# Fitting a nanobody to a nicotinate-nucleotide adenylyltransferase

How does a binder cover exposed hydrocarbon without stranding the polar groups around it? This site on a probable nicotinate-nucleotide adenylyltransferase from Carboxydothermus hydrogenoformans mixes leucines and aromatic rings with acidic side chains and backbone groups that need hydrogen-bond partners. All structures and binding effects described here are computed, and none is measured.

Target sequence: MAGAKIGIFGGSFNPVHLGHLVLAREAFWQAKLNQVIFIPAKIPPHKKEGVISEQHRFQMLRLALKKYPEFSVSNIEFLRDKPSYTFDTVEELKLLYPHDELYFITGADGLLEITGWYRGEELLKKIPIIAVSRAGVSKEVFLNQVQYLKNRYRAQIIVVEMPEIGISSSLIRQRIREKLPYSHLIPVEVYDYIVANNLYR

Starting nanobody: QVQLQESGGGLVQAGGSLRLSCAASGTTISIRVVGWYRQAPGKERELVAGIKDEDNTGYADSVKSRFTISRDNAKNTVYLQMNSLKPEDTAVYYCAAVDKRTISFFYWGQGTQVTVSS

Predicted complex (target, then binder):
């Protein structure tokens, strides 16, 4: 039976926003994926400043992705008592999707830092990477890193380019605290959820 | 509303066999058991075996060739056949399931103890 090509997109999603959706859609069609699984991170207690509960982040993702049958969200990192390392999550997913082709989606920041992650060098050899260029890292620095990882670790890397989008979760959280307009930066279902639950105030 | 019941654990001598069962109850039509995890004292939970469908299974290296995961769709039950058990297999074993309607929301049960004596 032929396997599916599955992108793994991790992040805090605090909250999820239109920039995340654009990134996932660009990765989906440029890397010819069959689906993308969003994986909200389990955040360590000492790093939870400004991070709302995992239940809220999961629900906002569920709402944001409702119209995209090719996207799904998994609570797999929430099933552990401790925060998960990316390497461990990928190993777990490989066992749960044993005949599918898994691809790890990361932005420029992740690509620059991946060799310093827990067992990051092993991760590079174990799973193809979808590297998405973004604003804030020069294209030259990004592409040099791509070539370095390919040469040094024989990493399989697919480069994806996305439109420059200056939307970030921190911008959205700042606007909420300052009572500034933000509804145009997120899906309407996420906006309604934030208002109904008085989040980020 | 969805409940997972693990059974079949117990005390066994090294080299022995056990068969664990995971039955889902409640609104079962949308629930699919996807695998077995284990957690030994003082260690993190680890995925032992996964099953997507009858021909799509995966195993952790530490149990490969000794453990077999299978599904009985008629009973909505997933089994873990554990052969050639070793003391290091001693752990609480949990099954895990997803609700397909809610897009990969995972559930897990209370677990069943497996103890392998040398």
């Amino acid at each position: 039976m032929a396997g599916a090509k599955i992108g793994i997109f991790g992040g805090s999603f605090n909250p999820v926003h239109l920039g995340h959706l654009v990134l996932a859609r660009e990765a989906f069609w440029q890397a010819k994926l069959n689906q993308v699984i969003f994986i909200p991170a389990k955040i360590p207690p000492h790093k939870k400043e400004g991070v709302i509960s995992e239940q809220h982040r999961f629900q906002m993702l569920r709402l944001a992705l409702k119209k995209y049958p090719e996207f799904s969200v998994s609570n797999i990192e929430f099933l552990r008592d401790k925060p998960s390392y990316t390497f461990d999550t990928v190993e777990e997913l490989k066992l749960l999707y044993p005949h599918d082709e898994l691809y790890f989606i990361t932005g420029a920041d992740g690509l620059l830092e991946i060799t310093g992650w827990y067992r990051g060098e092993e991760l590079l050899k174990k799973i193809p990477i979808i590297a998405v260029s973004r604003a804030g890292v020069s294209k030259e620095v990004f592409l040099n890193q791509v070539q370095y990882l390919k040469n040094r670790y024989r990493a399989q890397i697919i480069v994806v380019e996305m439109p420059e989008i200056g939307i970030s979760s921190s911008l959205i959280r700042q606007r909420i605290r300052e009572k500034l307009p933000y509804s145009h930066l997120i899906p309407v279902e996420v906006y309604d959820y934030i208002v109904a639950n008085n989040l980020y105030r | 509303q969805v409940q997972l019941q693990e059974s079949g654990g117990g005390l066994v001598q090294a080299g022995g066999s056990l068969r664990l069962s995971c039955a889902a109850s409640g609104t079962t039509i949308s629930i699919r058991v996807v695998g077995w995890y284990r957690q030994a004292p003082g260690k993190e939970r680890e995925l032992v075996a996964g099953i997507k469908d009858e021909d799509n299974t995966g195993y952790a290296d530490s149990v490969k060739s000794r453990f077999t995961i299978s599904r009985d769709n008629a009973k909505n039950t997933v089994y873990l056949q554990m052969n050639s058990l070793k003391p290091e297999d001693t752990a609480v074993y949990y099954c895990a399931a997803v609700d397909k309607r809610t897009i990969s929301f995972f559930y897990w049960g209370q677990g069943t103890q497996v103890t392998v004596s040398s």

Numbering is sequential along each chain rather than following an antibody scheme. At the start, the nanobody's CDR3 loop lies along target Ser72, Ser74 and Asn75, its CDR2 meets target Pro98, His99 and Asp100, and its framework covers the target helix bearing Glu92, Leu95 and Leu96. Each candidate is compared with its parent, the best design so far.

## 1. What does Ile31→Lys/Ile103→Leu do?

Prediction: The pair gives a large predicted gain and becomes the parent. Position 31, in CDR1, has no lasting target contact with either side chain. In CDR3, Ile103 rests against target Ser72, whereas Leu103 meets target Leu96 and Tyr97 and hydrogen-bonds through its backbone to Ser74. Binder Val33, Lys52 and Lys100 also gain contacts with Leu96 or Tyr97. Leucine plausibly suits this hydrophobic patch, but neither substitution is tried alone.

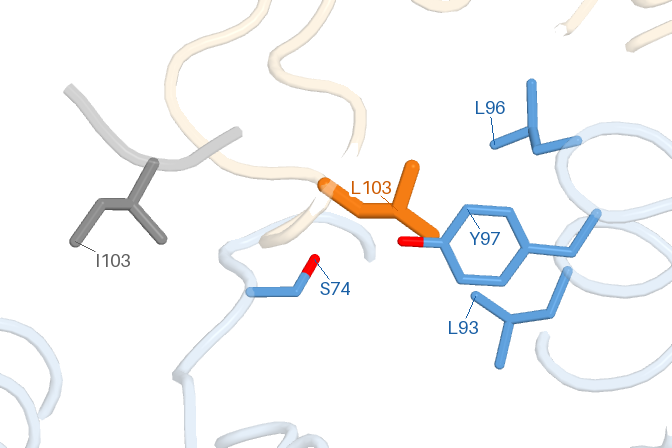
Ile103→Leu near target Ser74, Leu93, Leu96 and Tyr97, with the old binder overlaid on the new pose, the old side chain gray, the new one orange and target residues blue. Only one of the repeated predictions is pictured each time, with dashes for its possible hydrogen bonds; a bond that most other predictions lack is treated as absent in the text.

## 2. How does Lys52→Ser/Asn56→Ser fare?

Prediction: Predicted binding is greatly reduced. In CDR2, Lys52 lies against target Tyr97 and forms a salt bridge with Asp100, while the short, neutral Ser52 only grazes Pro98. Ser56 still hydrogen-bonds to target His99, but lacks asparagine's bond to that residue's backbone. Either change could account for the loss.

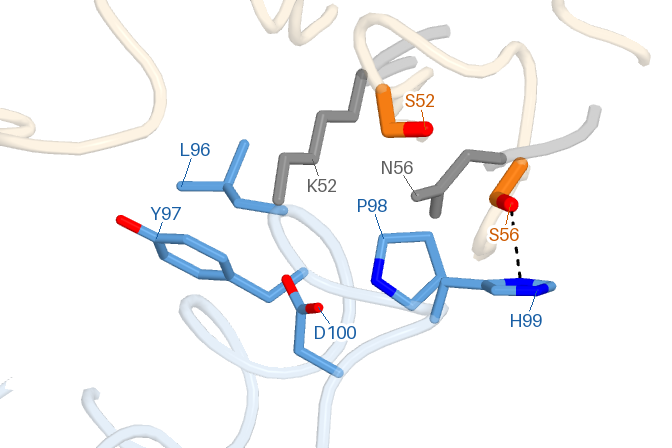
Lys52→Ser/Asn56→Ser beside target Leu96, Tyr97, Pro98, His99 and Asp100.

## 3. What follows from Thr102→Ser?

Prediction: This CDR3 substitution is computed to be favorable and is carried forward in the new parent. Thr102 sits against target Ser72. Ser102 only brushes that residue and nearby Ile37, Val73, Ser74 and Tyr97, and binder Trp108 leaves target Leu79. Removing a methyl group may ease the loop's fit, although the contacts offer no clear explanation.

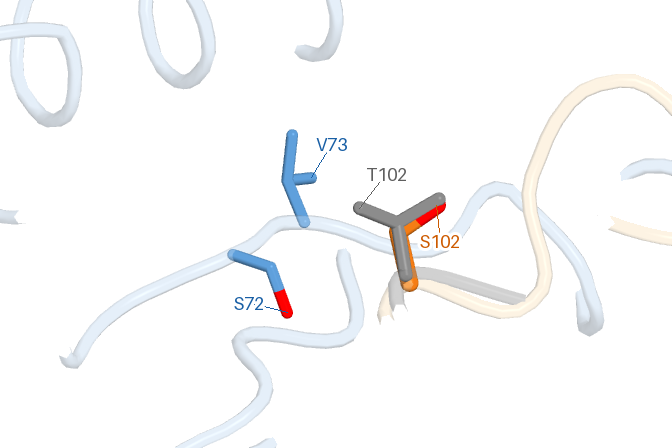
Thr102→Ser beside target Ser72 and Val73.

## 4. What is the effect of Ser104→Gly?

Prediction: A large predicted loss results. The side chain of Ser104, in CDR3, hydrogen-bonds to the backbone of target Val73. Glycine bonds there through its own backbone instead, while binder Lys52 and Lys100 lose target Tyr97 and binder Arg101 loses target Pro69. The serine hydroxyl may help hold the surrounding loop in place.

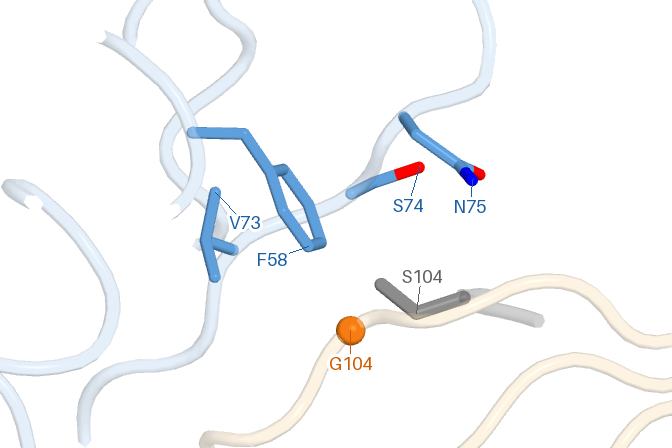
Ser104→Gly near target Phe58, Val73, Ser74 and Asn75.

## 5. How does Gly50→Thr/Phe105→Arg compare?

Prediction: Together they are computed to be strongly unfavorable. Gly50, in CDR2, barely reaches target Leu95 and Pro98, whereas threonine lies against Leu95 and Leu96 and bonds to the Leu95 backbone. In CDR3, Phe105 rests on target Phe58 and Arg62, but Arg105 merely skims Asn75. Losing the ring and bringing positive charge near Arg62 could both hurt, though the cost cannot be divided between the substitutions.

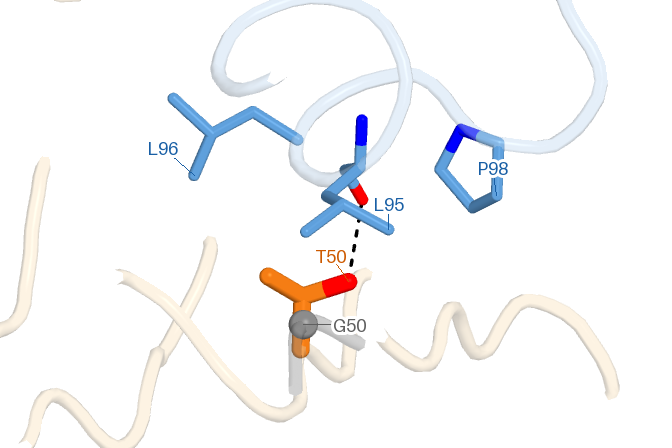
Gly50→Thr beside target Leu95, Leu96 and Pro98.

## 6. What happens with Ser102→Gly/Phe106→Met?

Prediction: Predicted binding falls sharply. Gly102 trades serine's light contacts for faint ones with target Gln35 and Ser72. Further along CDR3, Phe106 spans target Ile76 and Leu79, while methionine keeps only Leu79. Binder Lys100 and Arg101 lose hydrogen bonds, and binder Glu44 approaches the like-charged target Asp81. Two more flexible residues may loosen the loop, but their separate effects are unknown.

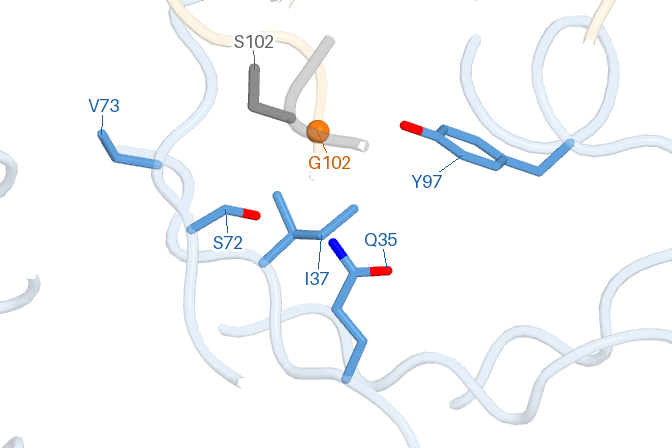
Ser102→Gly near target Gln35, Ile37, Ser72, Val73 and Tyr97.

## 7. What comes of Ser104→Asp/Phe106→Met?

Prediction: This CDR3 pair brings a large predicted loss. Asp104 hardly touches target Val73 and lacks serine's hydrogen bond, perhaps because a carboxylate cannot donate to a backbone carbonyl. Met106 gains a backbone bond to target Asn75 and keeps Leu79, but again misses Ile76. Neither substitution can be blamed alone.

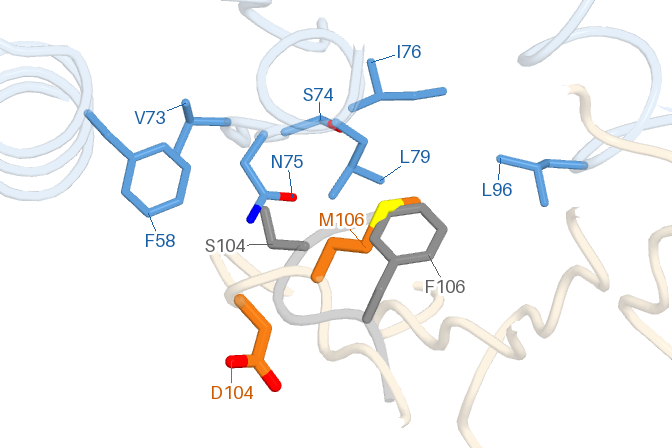
Ser104→Asp/Phe106→Met among target Phe58, Val73, Ser74, Asn75, Ile76, Leu79 and Leu96.

## 8. What does Gly50→Pro change?

Prediction: Predicted binding is much reduced. Proline presses against target Leu95 and Leu96, making more contact than glycine does. However, binder Val33 loses Leu96, and binder Asn56 loses its bond to the target His99 backbone. Added bulk at this CDR2 position seems to displace its neighbors, and proline may also strain the backbone.

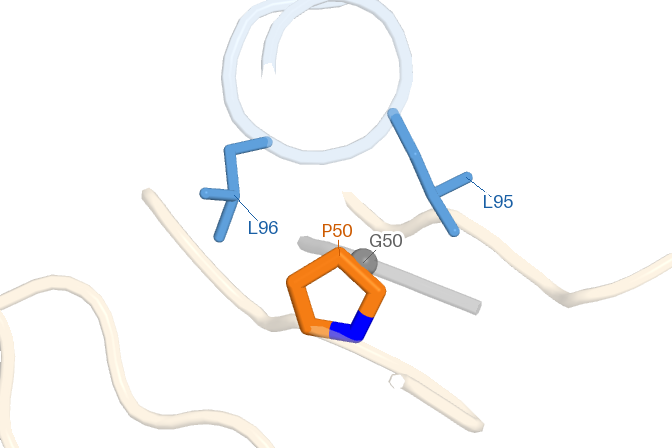
Gly50→Pro beside target Leu95 and Leu96.

## 9. How does Asn56→Val perform?

Prediction: The substitution is computed to be highly unfavorable. Valine sits against target Pro98 and His99, but has no polar group to replace asparagine's hydrogen bond to the His99 backbone. Binder Arg101 and Leu103 also lose contact with target Tyr97 and Leu96, respectively. Hydrophobic contact appears to be a poor replacement for this CDR2 amide.

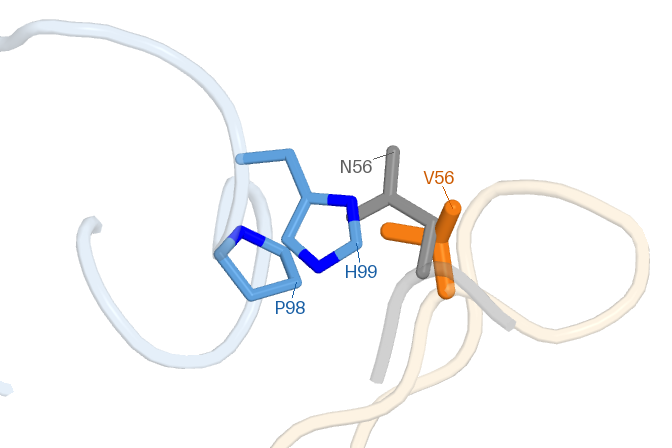
Asn56→Val beside target Pro98 and His99.

## 10. What results from Ser104→Thr?

Prediction: There is a predicted loss, milder than with glycine. Threonine keeps the hydrogen bond to the target Val73 backbone and adds contact with Phe58, while binder Phe106 picks up target Leu96. The contacts do not explain the loss, though the extra methyl may fit awkwardly in CDR3.

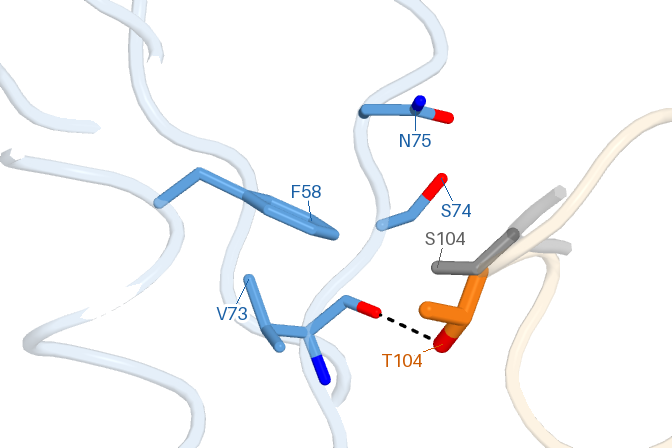
Ser104→Thr near target Phe58, Val73, Ser74 and Asn75.

## 11. What is the outcome of Asn56→Ser/Gly58→Pro?

Prediction: Predicted binding drops steeply with this CDR2 pair. Ser56 gives up target His99 and only grazes Pro98, while Pro58 turns glycine's light touch on target Leu95 into firmer contact. The nanobody shifts: its Arg45 gains a salt bridge to target Glu92, but its Lys52 and Arg101 lose Tyr97. Either substitution could drive the rearrangement.

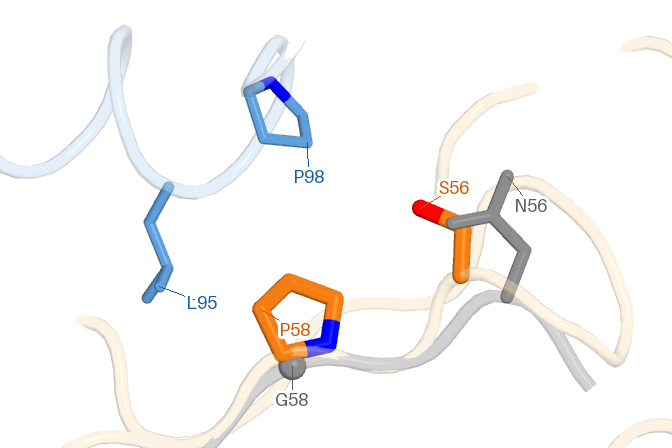
Asn56→Ser/Gly58→Pro near target Leu95 and Pro98, with the old binder overlaid on the new pose.

## 12. What does Gly50→Leu bring?

Prediction: The predicted loss is large. The modelled complex is too uncertain for contacts to be assigned. Since Gly50 already lies close to target Leu95 and Pro98, crowding is a plausible cause, consistent with the threonine and proline candidates.

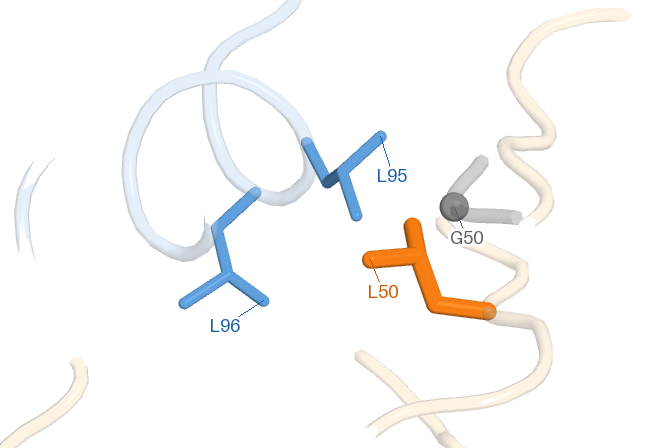
Gly50→Leu near target Leu95 and Leu96.

## 13. How does Ser104→Val turn out?

Prediction: This substitution is computed to be very unfavorable. Valine touches target Phe58 but loses the hydrogen bond to Val73, and neighboring binder Phe105 leaves target Arg62. Valine is shaped like threonine yet fares worse, which suggests that the hydroxyl matters at this CDR3 position.

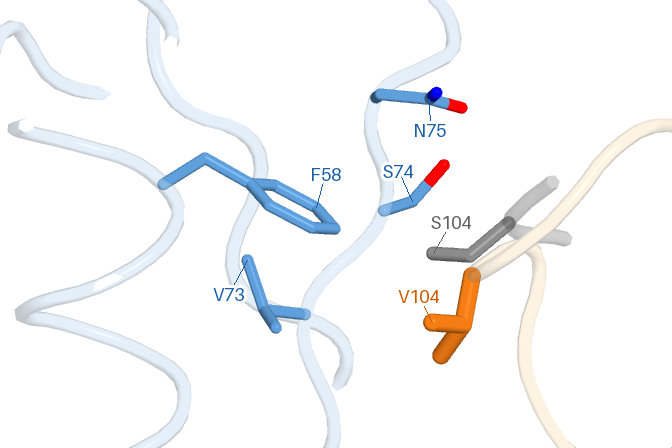
Ser104→Val near target Phe58, Val73, Ser74 and Asn75.

## 14. What about Phe106→Tyr?

Prediction: Predicted binding is essentially unchanged, and the parent is retained. Tyrosine keeps this CDR3 position against target Leu79 but loses Ile76. Because methionine also loses Ile76, that contact alone probably does not explain the predicted losses of the methionine pairs.

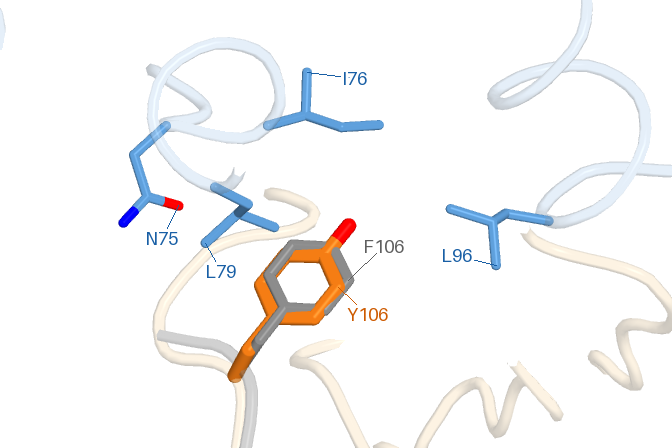
Phe106→Tyr near target Asn75, Ile76, Leu79 and Leu96.

## 15. What effect does Asn56→Tyr have?

Prediction: Predicted binding is reduced by a wide margin. Tyrosine still touches target His99 and extends from CDR2 to target Met1, resting against it and bonding to its backbone. Like every other replacement for Asn56, it loses the bond to the His99 backbone. Contact with a possibly mobile chain end seems not to compensate.

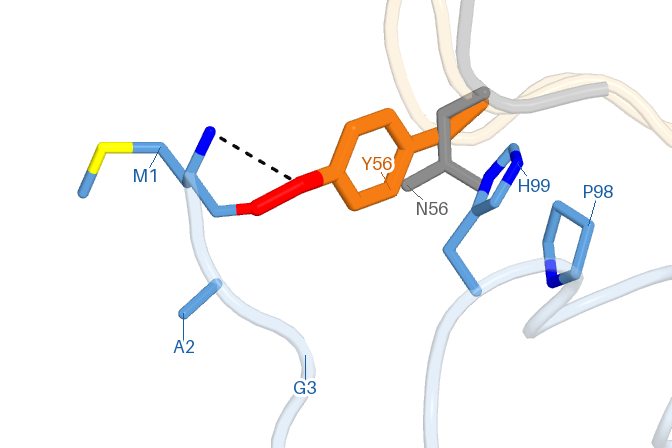
Asn56→Tyr near target Met1, Ala2, Gly3, Pro98 and His99.

## What does this target want from a binder?

The best design is candidate 3, carrying Ile31→Lys/Thr102→Ser/Ile103→Leu. It shows a large predicted gain over the start, and its interface is modelled with confidence.

Final nanobody: QVQLQESGGGLVQAGGSLRLSCAASGTTISKRVVGWYRQAPGKERELVAGIKDEDNTGYADSVKSRFTISRDNAKNTVYLQMNSLKPEDTAVYYCAAVDKRSLSFFYWGQGTQVTVSS

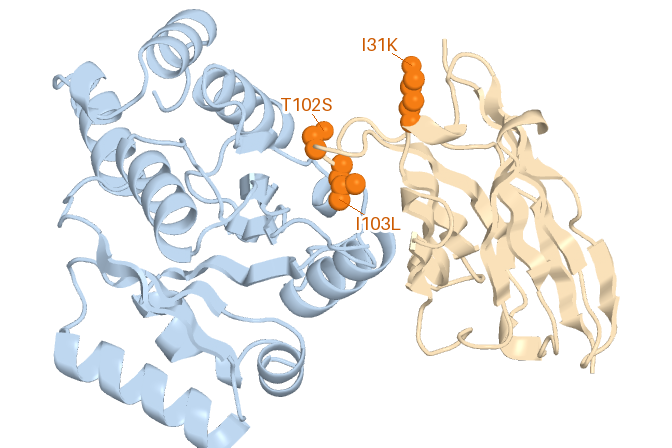
The final complex, with the target pale blue, the binder pale orange and side chains that differ from the start as orange spheres.

In CDR3, the predictions favor a small serine at 102 and a compact hydroxyl at 104, preferably serine, bonded to the target Val73 backbone. An aromatic ring at 106, phenylalanine or tyrosine, suits target Leu79. Leu103 covers target Leu96 and Tyr97, and Phe105 covers target Phe58 and Arg62, although both positions are varied only in pairs. Binder Lys100 and Arg101 add backbone hydrogen bonds to target Tyr97.

In CDR2, the predictions favor glycine at 50 and an asparagine amide at 56 for the target His99 backbone. Lys52 pairs with target Asp100, though its contribution is never isolated. Binder Val33, Tyr37 and Leu47, all untested, hold the target helix around Glu92 and Leu96.

The predictions argue against adding bulk at 50, replacing the amide at 56, or removing the hydroxyl or adding a branch at 104. At these positions, extra hydrophobic contact repeatedly accompanies weaker predicted binding.